# A minibinder on the helices of a giant reed repeat protein

The starting design is a 63-residue minibinder that lays two helices against a helical surface of its target, the pentacotripeptide-repeat region of a PRORP domain-containing protein from Arundo donax.

Target sequence: MINAYATSGLHNEAKIVFQEMQESGHAPDSLSYLALIRAYTEGKCYTEAEEAIQMMLNSNITPSCPHFSHLIFAFLREGQIGEAQRMYNQMKETGLAPDLACCRMLMRVYLEQGLVDEGISLFETTCRG

Starting design: SRSYFIQQLESMLKYLVDEAIAEADDDGSSSSSAESRERLVENAKRFYEAYKEREEEEERRRR

This is the structural model for those sequences.
């Protein structure tokens, strides 16, 4: 249900269904949070998407790369490189490494902006293990 | 080996440049996209050269 709303860009509907799940006593799982984050990100509700990640952590549900990368991609598309970097650093603090798609998107933006040191660090972290 | 990592870097940079070129063809807009491609290519060269210098300095320190 929540994932269908995320695909259609119906972030308000996804929020309502997620809230109804919580009110009925059903604990949201990792996939429910991912769908919510996708819906918020598609709706450009970036603050709400970040809050969903924090709710996830506060509920002792471990995030995965997609939970962070949706926000990273959105910030990069909006030109908010500092915010994307902050999300990437939070991903690393959680113990996660970016997948190939996330790495390529970050690297492209770093190169477009001439951020050579950041690009080298990303390449070393990702391609050397 | 460092040669292997240099080849991986070249492949990554080539992929990103080719992707930027393909996006310009799809958009049909030339001036803004052309400037972005030129900037990407130039910065990819700078990135490649800086990485090689870092690798050479690390080799000297390990000797």
């Amino acid at each position: 249900m929540i994932n269908a709303y995320a695909t259609s860009g119906l972030h308000n509907e996804a929020k309502i269904v997620f809230q109804e799940m919580q009110e009925s006593g059903h604990a949201p799982d990792s996939l429910s949070y991912l769908a919510l984050i996708r819906a918020y990100t598609e709706g450009k509700c970036y603050t709400e998407a970040e809050e969903a990640i924090q709710m996830m952590l506060n509920s002792n549900i471990t995030p995965s790369c997609p939970h962070f990368s949706h926000l990273i991609f959105a910030f990069l598309r909006e030109g908010q490189i500092g915010e994307a970097q902050r999300m990437y650093n939070q991903m690393k603090e959680t113990g996660l490494a970016p997948d190939l798609a996330c790495c390529r998107m970050l690297m492209r933006v770093y190169l477009e902006q001439g951020l050579v040191d950041e690009g080298i660090s990303l390449f070393e972290t990702t391609c050397r293990g | 080996s460092r040669s292997y990592f240099i080849q991986q870097l070249e492949s990554m940079l080539k992929y990103l440049v080719d992707e930027a070129i393909a996006e310009a063809d799809d958009d049909g807009s030339s001036s803004s996209s052309a400037e972005s491609r030129e900037r990407l290519v130039e910065n990819a060269k700078r990135f490649y050269e800086a990485y090689k210098e870092r690798e050479e300095e690390e080799e000297r320190r390990r000797r």

Residues numbered 100 and above belong here to the target, and lower numbers to the binder. The first helix runs from Phe5, against the target's Arg128, past Leu13 and Leu16 to Glu19 and Glu23, which form salt bridges with Arg108. The second sets Leu40 against Leu111 and Glu112, Phe47 on a nonpolar patch around Val116, and Tyr51 beside Phe123.

All structures and outcomes here are computed, and none has been checked by experiment. Each variant is compared with the working design, the best so far, which it replaces only if it scores higher.

## Around Arg108 and Ile120

The first variant has glutamate in place of Leu16, which lies against Arg104, Met107 and Arg108. It is predicted to bind more weakly, and no reliable binding mode emerges. Despite the nearby arginines, the position probably needs a nonpolar group to cover Met107 and their aliphatic stems.

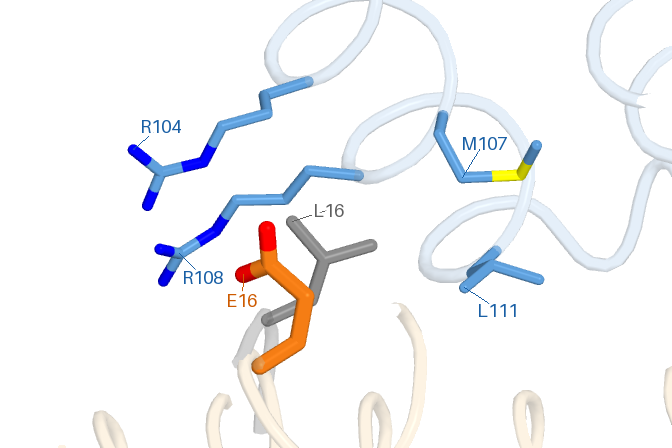
Glutamate in place of Leu16 near Arg104, Met107, Arg108 and Leu111, with the old side chain gray, the new one orange and target residues blue. These views use one predicted model apiece and draw its polar contacts as dashes; the description keeps to bonds found in a majority of the models.

Next come aspartate in place of Glu23, a partner of Arg108, and tryptophans in place of Ala50 and Tyr51. Ala50 only grazes Val116 and Ile120, while Tyr51 contacts Ile120, Phe123 and Glu124 and hydrogen-bonds to Arg128. The variant scores below the working design and cannot be placed with confidence. Crowding by the indoles or the shorter reach of aspartate could be responsible.

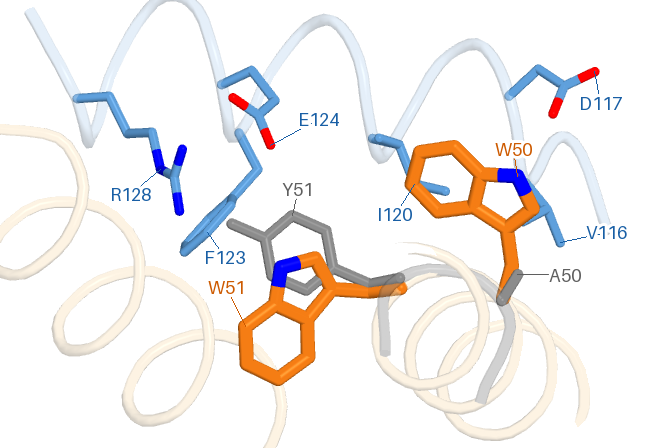
Tryptophans in place of Ala50 and Tyr51, overlaid on the earlier pose near Ile120, Phe123, Glu124 and Arg128.

With glutamate in place of Arg54, which rests on Ile120, predicted binding is reduced. The pose is again uncertain, but the target's Asp117 and Glu124 make this neighborhood acidic and may repel another carboxylate.

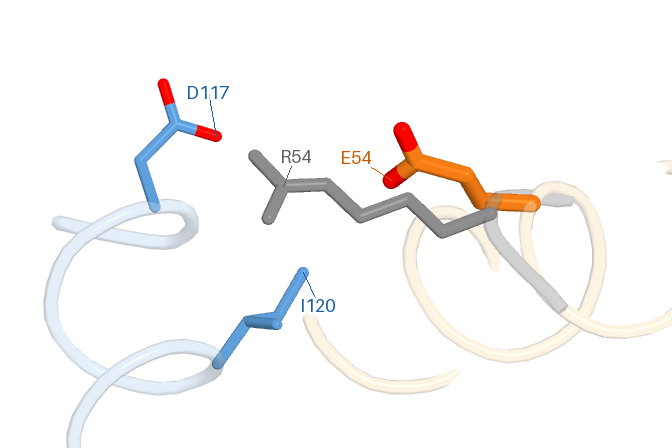
Glutamate in place of Arg54, overlaid on the earlier pose beside Asp117 and Ile120.

Isoleucine in place of Leu16 alters the branching of the side chain that meets Arg104, Met107 and Arg108. This variant is predicted to bind more tightly and becomes the working design. Ile16 keeps Met107 and Arg108 but trades Arg104 for Leu111, which plausibly gives it a more hydrophobic seat.

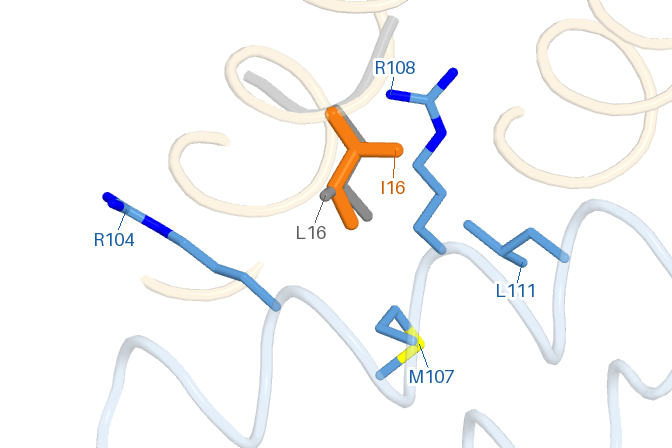
Isoleucine in place of Leu16 among Arg104, Met107, Arg108 and Leu111.

## Along both binder helices

One variant combines alanine in place of Phe5, isoleucine in place of Leu40 and lysine in place of Ala50. Beforehand, Phe5 touches Cys127 and Arg128, Leu40 touches Leu111 and Glu112, and Ala50 just reaches Ile120. The combination is superior by the score, and all three changes are carried forward.

Ala5 makes little contact, Ile40 lies against Arg108 and Glu112, and Lys50 leans on Ile120 while forming a salt bridge with Asp117. Elsewhere, Ser36 hydrogen-bonds to Glu112, Arg39 bonds to that residue's backbone, and Arg46 meets Val116. The added polar contacts may explain the gain, though no single change can take the credit.

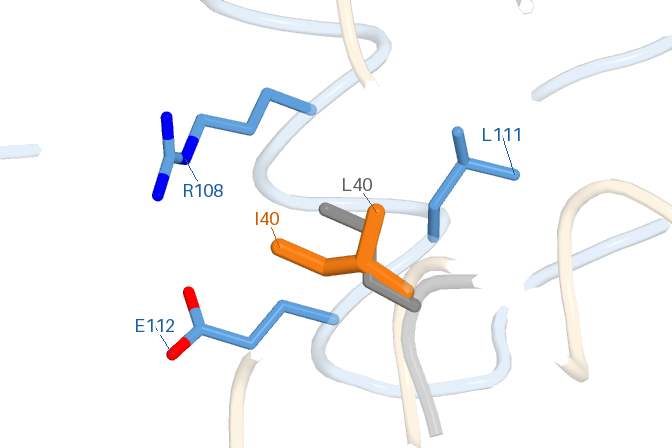
Isoleucine in place of Leu40 beside Arg108, Leu111 and Glu112.

The next variant has phenylalanine in place of Tyr15, against Arg104, and threonine in place of Ile16, against Met107, Arg108 and Leu111. Together they are expected to hurt. Both residues keep their partners, but the salt bridge from Glu19 to Arg108 disappears. That loss or threonine's polarity could matter, and the missing tyrosine hydroxyl cannot be ruled out.

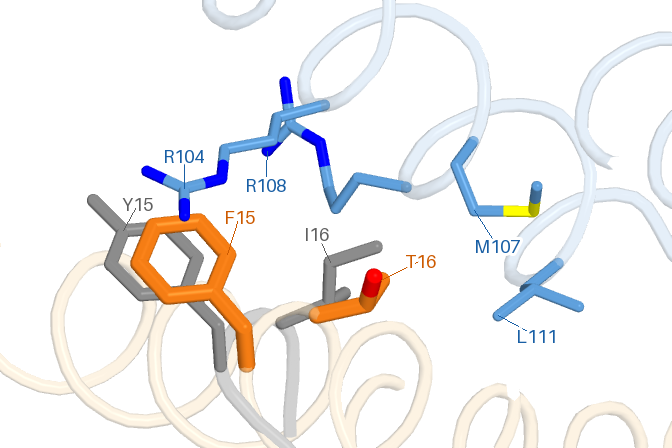
Phenylalanine in place of Tyr15 and threonine in place of Ile16, with Arg104, Met107, Arg108 and Leu111.

Isoleucine in place of Tyr51 removes the ring that spans Ile120, Phe123 and Glu124 and bonds to Arg128. The result is inferior by the score. Ile51 still touches Ile120 and Phe123 but reaches neither charged residue, and Arg46 and Phe47 lose hold of Val116. Tyrosine's length and hydroxyl both appear useful.

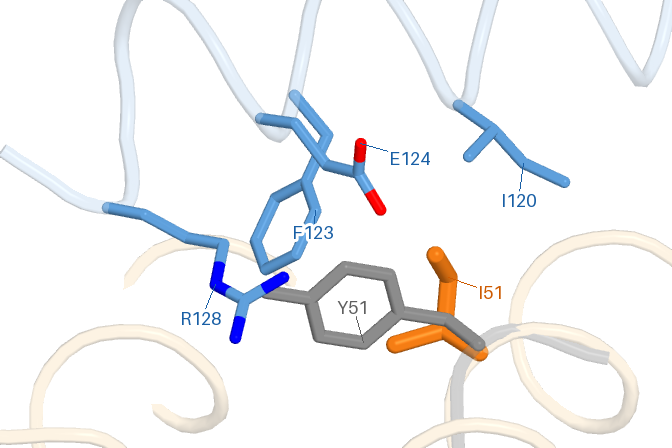
Isoleucine in place of Tyr51 near Ile120, Phe123, Glu124 and Arg128.

## The Met107 and Leu111 surface and its margins

Ile40 sits against Arg108 and Glu112. With lysine in its place, predicted binding is greatly reduced, and the model finds no convincing pose. Any attraction to Glu112 may be outweighed by repulsion from Arg108 and the loss of compact nonpolar packing.

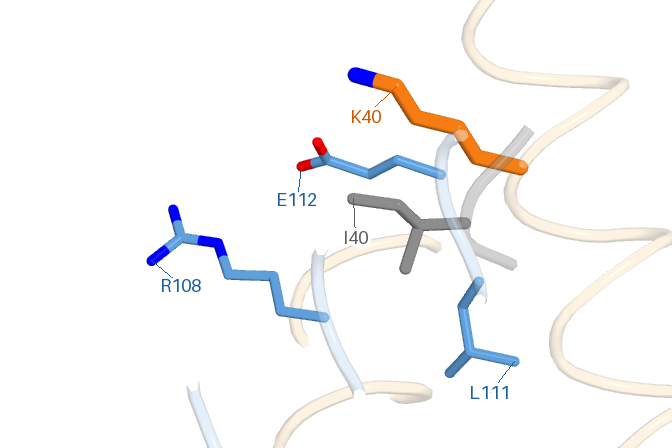
Lysine in place of Ile40, with Arg108, Leu111 and Glu112.

Aspartate in place of Ile16 puts a short acid where a hydrocarbon covers Met107, Arg108 and Leu111. This variant scores far below the working design. Asp16 only brushes Arg104, Met107 and Arg108. As with glutamate, the charge seems a poor substitute for hydrophobic contact.

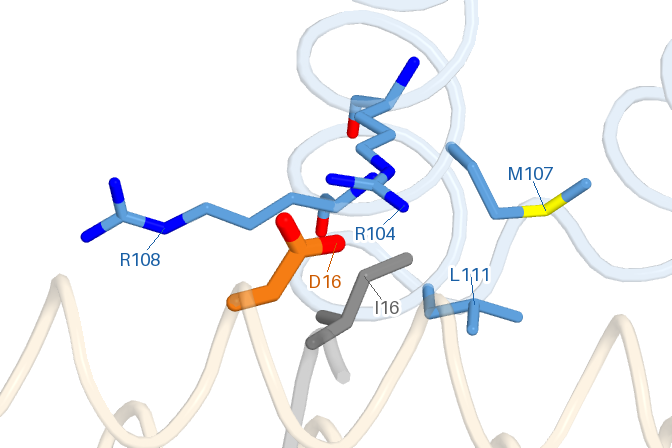
Aspartate in place of Ile16 near Arg104, Met107, Arg108 and Leu111.

Tryptophan in place of that same Ile16 comes with lysines in place of Arg39, which bonds to the Glu112 backbone, and Glu55, which pairs with Arg128 but lies close to Glu124. Weaker binding is predicted. Trp16 retains only Met107, Lys39 loses the backbone bond, and Lys55 gains Glu124 as a partner at the price of facing Arg128. The links from Glu19 to Arg108 and Ser36 to Glu112 also go. The bulky indole may disturb the fit, but the changes cannot be separated.

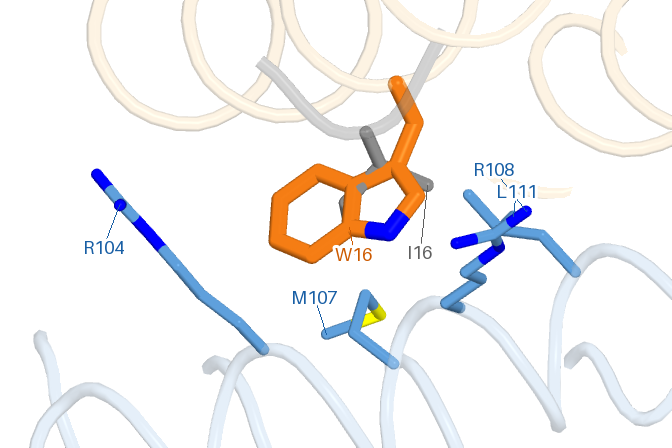
Tryptophan in place of Ile16, with Arg104, Met107, Arg108 and Leu111.

Methionine in place of Leu13, a neighbor of Leu111, is expected to hurt. Met13 actually touches Met107 as well as Leu111, and Phe47 picks up Phe123, so the contacts do not explain the result.

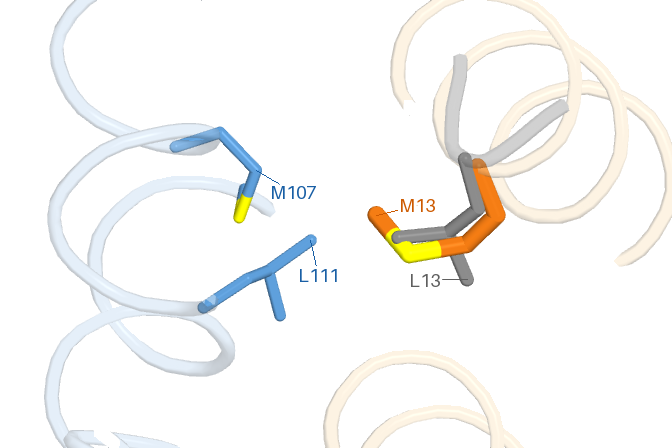
Methionine in place of Leu13 beside Met107 and Leu111.

Another variant has alanine in place of Leu13, proline in place of Ala20 and glutamine in place of Lys50. The old residues respectively contact Leu111, skim Arg108, and join Asp117 and Ile120. It is predicted to bind much more weakly, with no dependable pose. Lost hydrophobic bulk, a helix strained by proline and a missing salt bridge are all plausible causes.

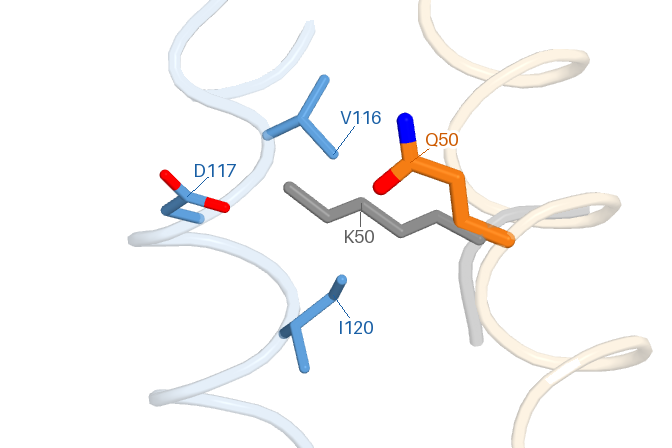
Glutamine in place of Lys50, with Val116, Asp117 and Ile120.

Glutamine in place of Leu13, against Leu111, is then paired with alanine in place of Arg39, which bonds to the Glu112 backbone. Predicted binding falls sharply, and the binder's position is unresolved. Either the polar amide on a greasy surface or the removal of the hydrogen-bond donor could contribute.

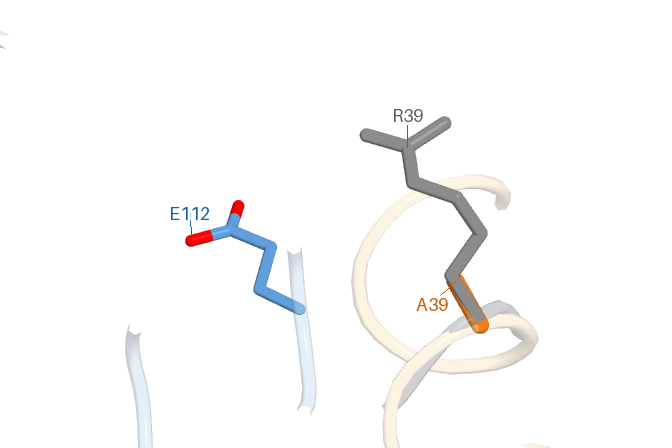
Alanine in place of Arg39 near Glu112.

## From Val116 to Arg128

The following variant has tyrosine in place of Gln8, isoleucine in place of Leu13 and phenylalanine in place of Arg54. In the working design, Gln8 touches Phe123, Leu13 touches Leu111, and Arg54 now forms a salt bridge with Glu124. The set is inferior by the score. Tyr8 shifts to Cys127, Ile13 scarcely reaches Met107 and Leu111, and Phe54 lies on Ile120 and Glu124 without pairing charges. These losses perhaps outweigh a new hydrogen bond from Tyr51 to Glu124.

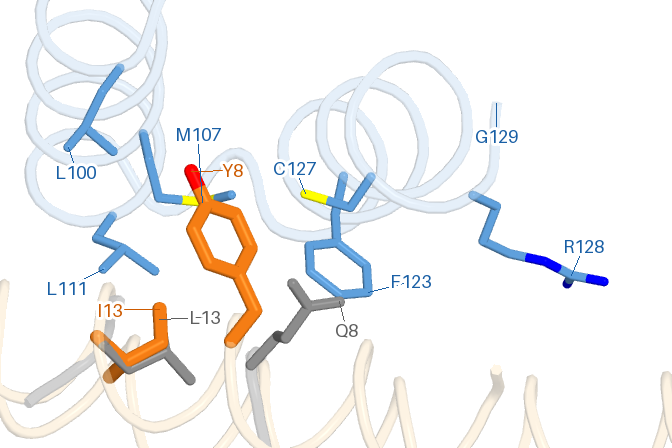
Tyrosine in place of Gln8 and isoleucine in place of Leu13, with Met107, Leu111, Phe123 and Cys127.

Phe47 contacts Met107, Leu111, Val116, Gly119 and Ile120. Tyrosine in its place scores below the working design. The ring keeps those neighbors and adds hydrogen bonds to the backbone of Gly119 and Ile120, while Arg46 loses Val116. Fitting and desolvating a hydroxyl in this snug site may cost more than the bonds return.

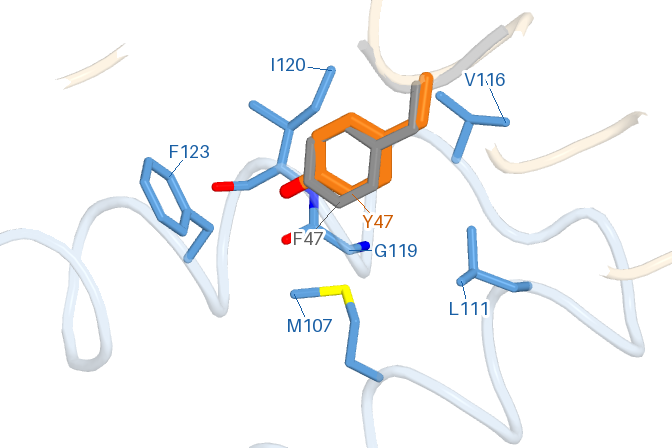
Tyrosine in place of Phe47 among Met107, Leu111, Val116, Gly119 and Ile120.

Valine in place of Phe47 takes the ring out of the same patch. Predicted binding is improved, and the change is kept. Val47 touches only Leu111 and Val116, but Leu13 now reaches Met107 and Ile40 reaches Leu111. The smaller side chain may let its neighbors settle against the target, which would also fit the result with tyrosine.

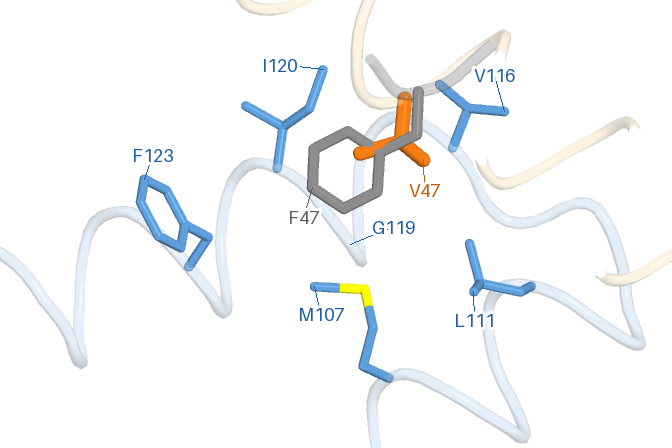
Valine in place of Phe47, with Met107, Leu111, Val116 and Ile120.

Phenylalanine in place of Ala5, which hardly meets Phe123 and Arg128, comes with leucine in place of Gln8, which rests on Phe123. The pair is predicted to bind more tightly and is carried forward. Phe5 lies against Phe123 and Arg128, Leu8 covers Phe123 and Cys127, and Met12 moves from Met107 to Phe123. A hydrophobic cluster around Phe123 is the likely benefit, although neither change is isolated.

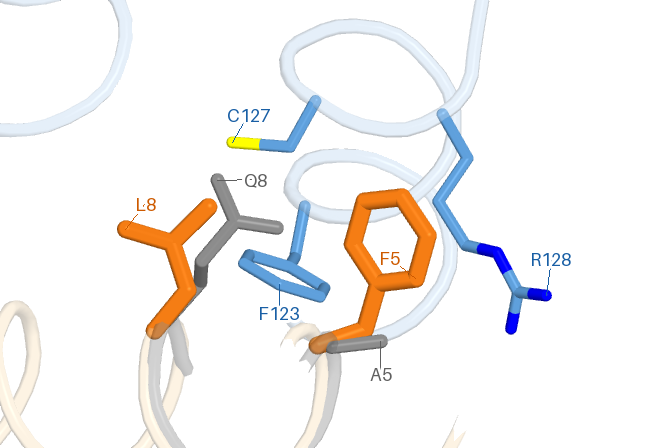
Phenylalanine in place of Ala5 and leucine in place of Gln8, beside Phe123, Cys127 and Arg128.

## The whole interface

That last variant is the best overall. It scores far above the start and has a confidently predicted interface. It carries Leu8, Ile16, Ile40, Val47 and Lys50, with the original Phe5 restored.

Final design: SRSYFIQLLESMLKYIVDEAIAEADDDGSSSSSAESRERIVENAKRVYEKYKEREEEEERRRR

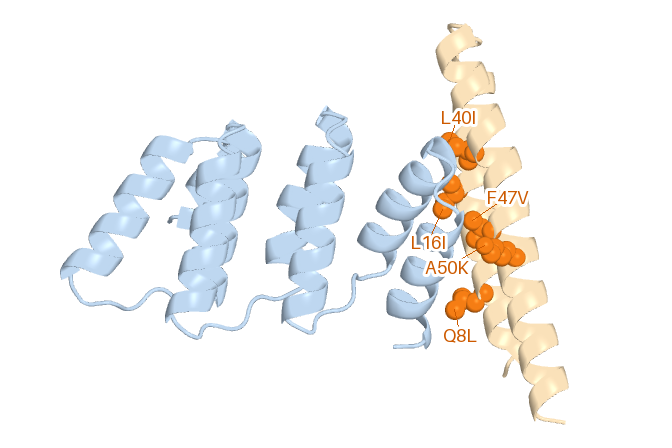
The final complex, with the target pale blue, the binder pale orange and side chains that differ from the start as orange spheres.

The predictions favor moderately sized aliphatic side chains over the target's Met107, Leu111 and Val116: leucine at binder position 13, isoleucine at 16 and 40, and valine at 47. Around Phe123 they favor a nonpolar cluster of Phe5, Leu8, Leu9 and Met12, with Tyr51 extending to bond with Arg128.

At the rim, the best-scoring arrangement sets Glu19 and Glu23 against Arg108, Lys50 against Asp117 and Arg54 against Glu124. Ser36 and Arg39 hydrogen-bond to Glu112, and Asn43 to the Leu111 backbone. Several of these preferences rest on combined changes or modelled contacts alone.

The clearest things to avoid, according to the predictions, are acids at 16 or 54, lysine at 40, methionine at 13, an aromatic ring at 47 and isoleucine at 51. They favor a close nonpolar fit in the center over extra bulk, with complementary charges kept to the edges.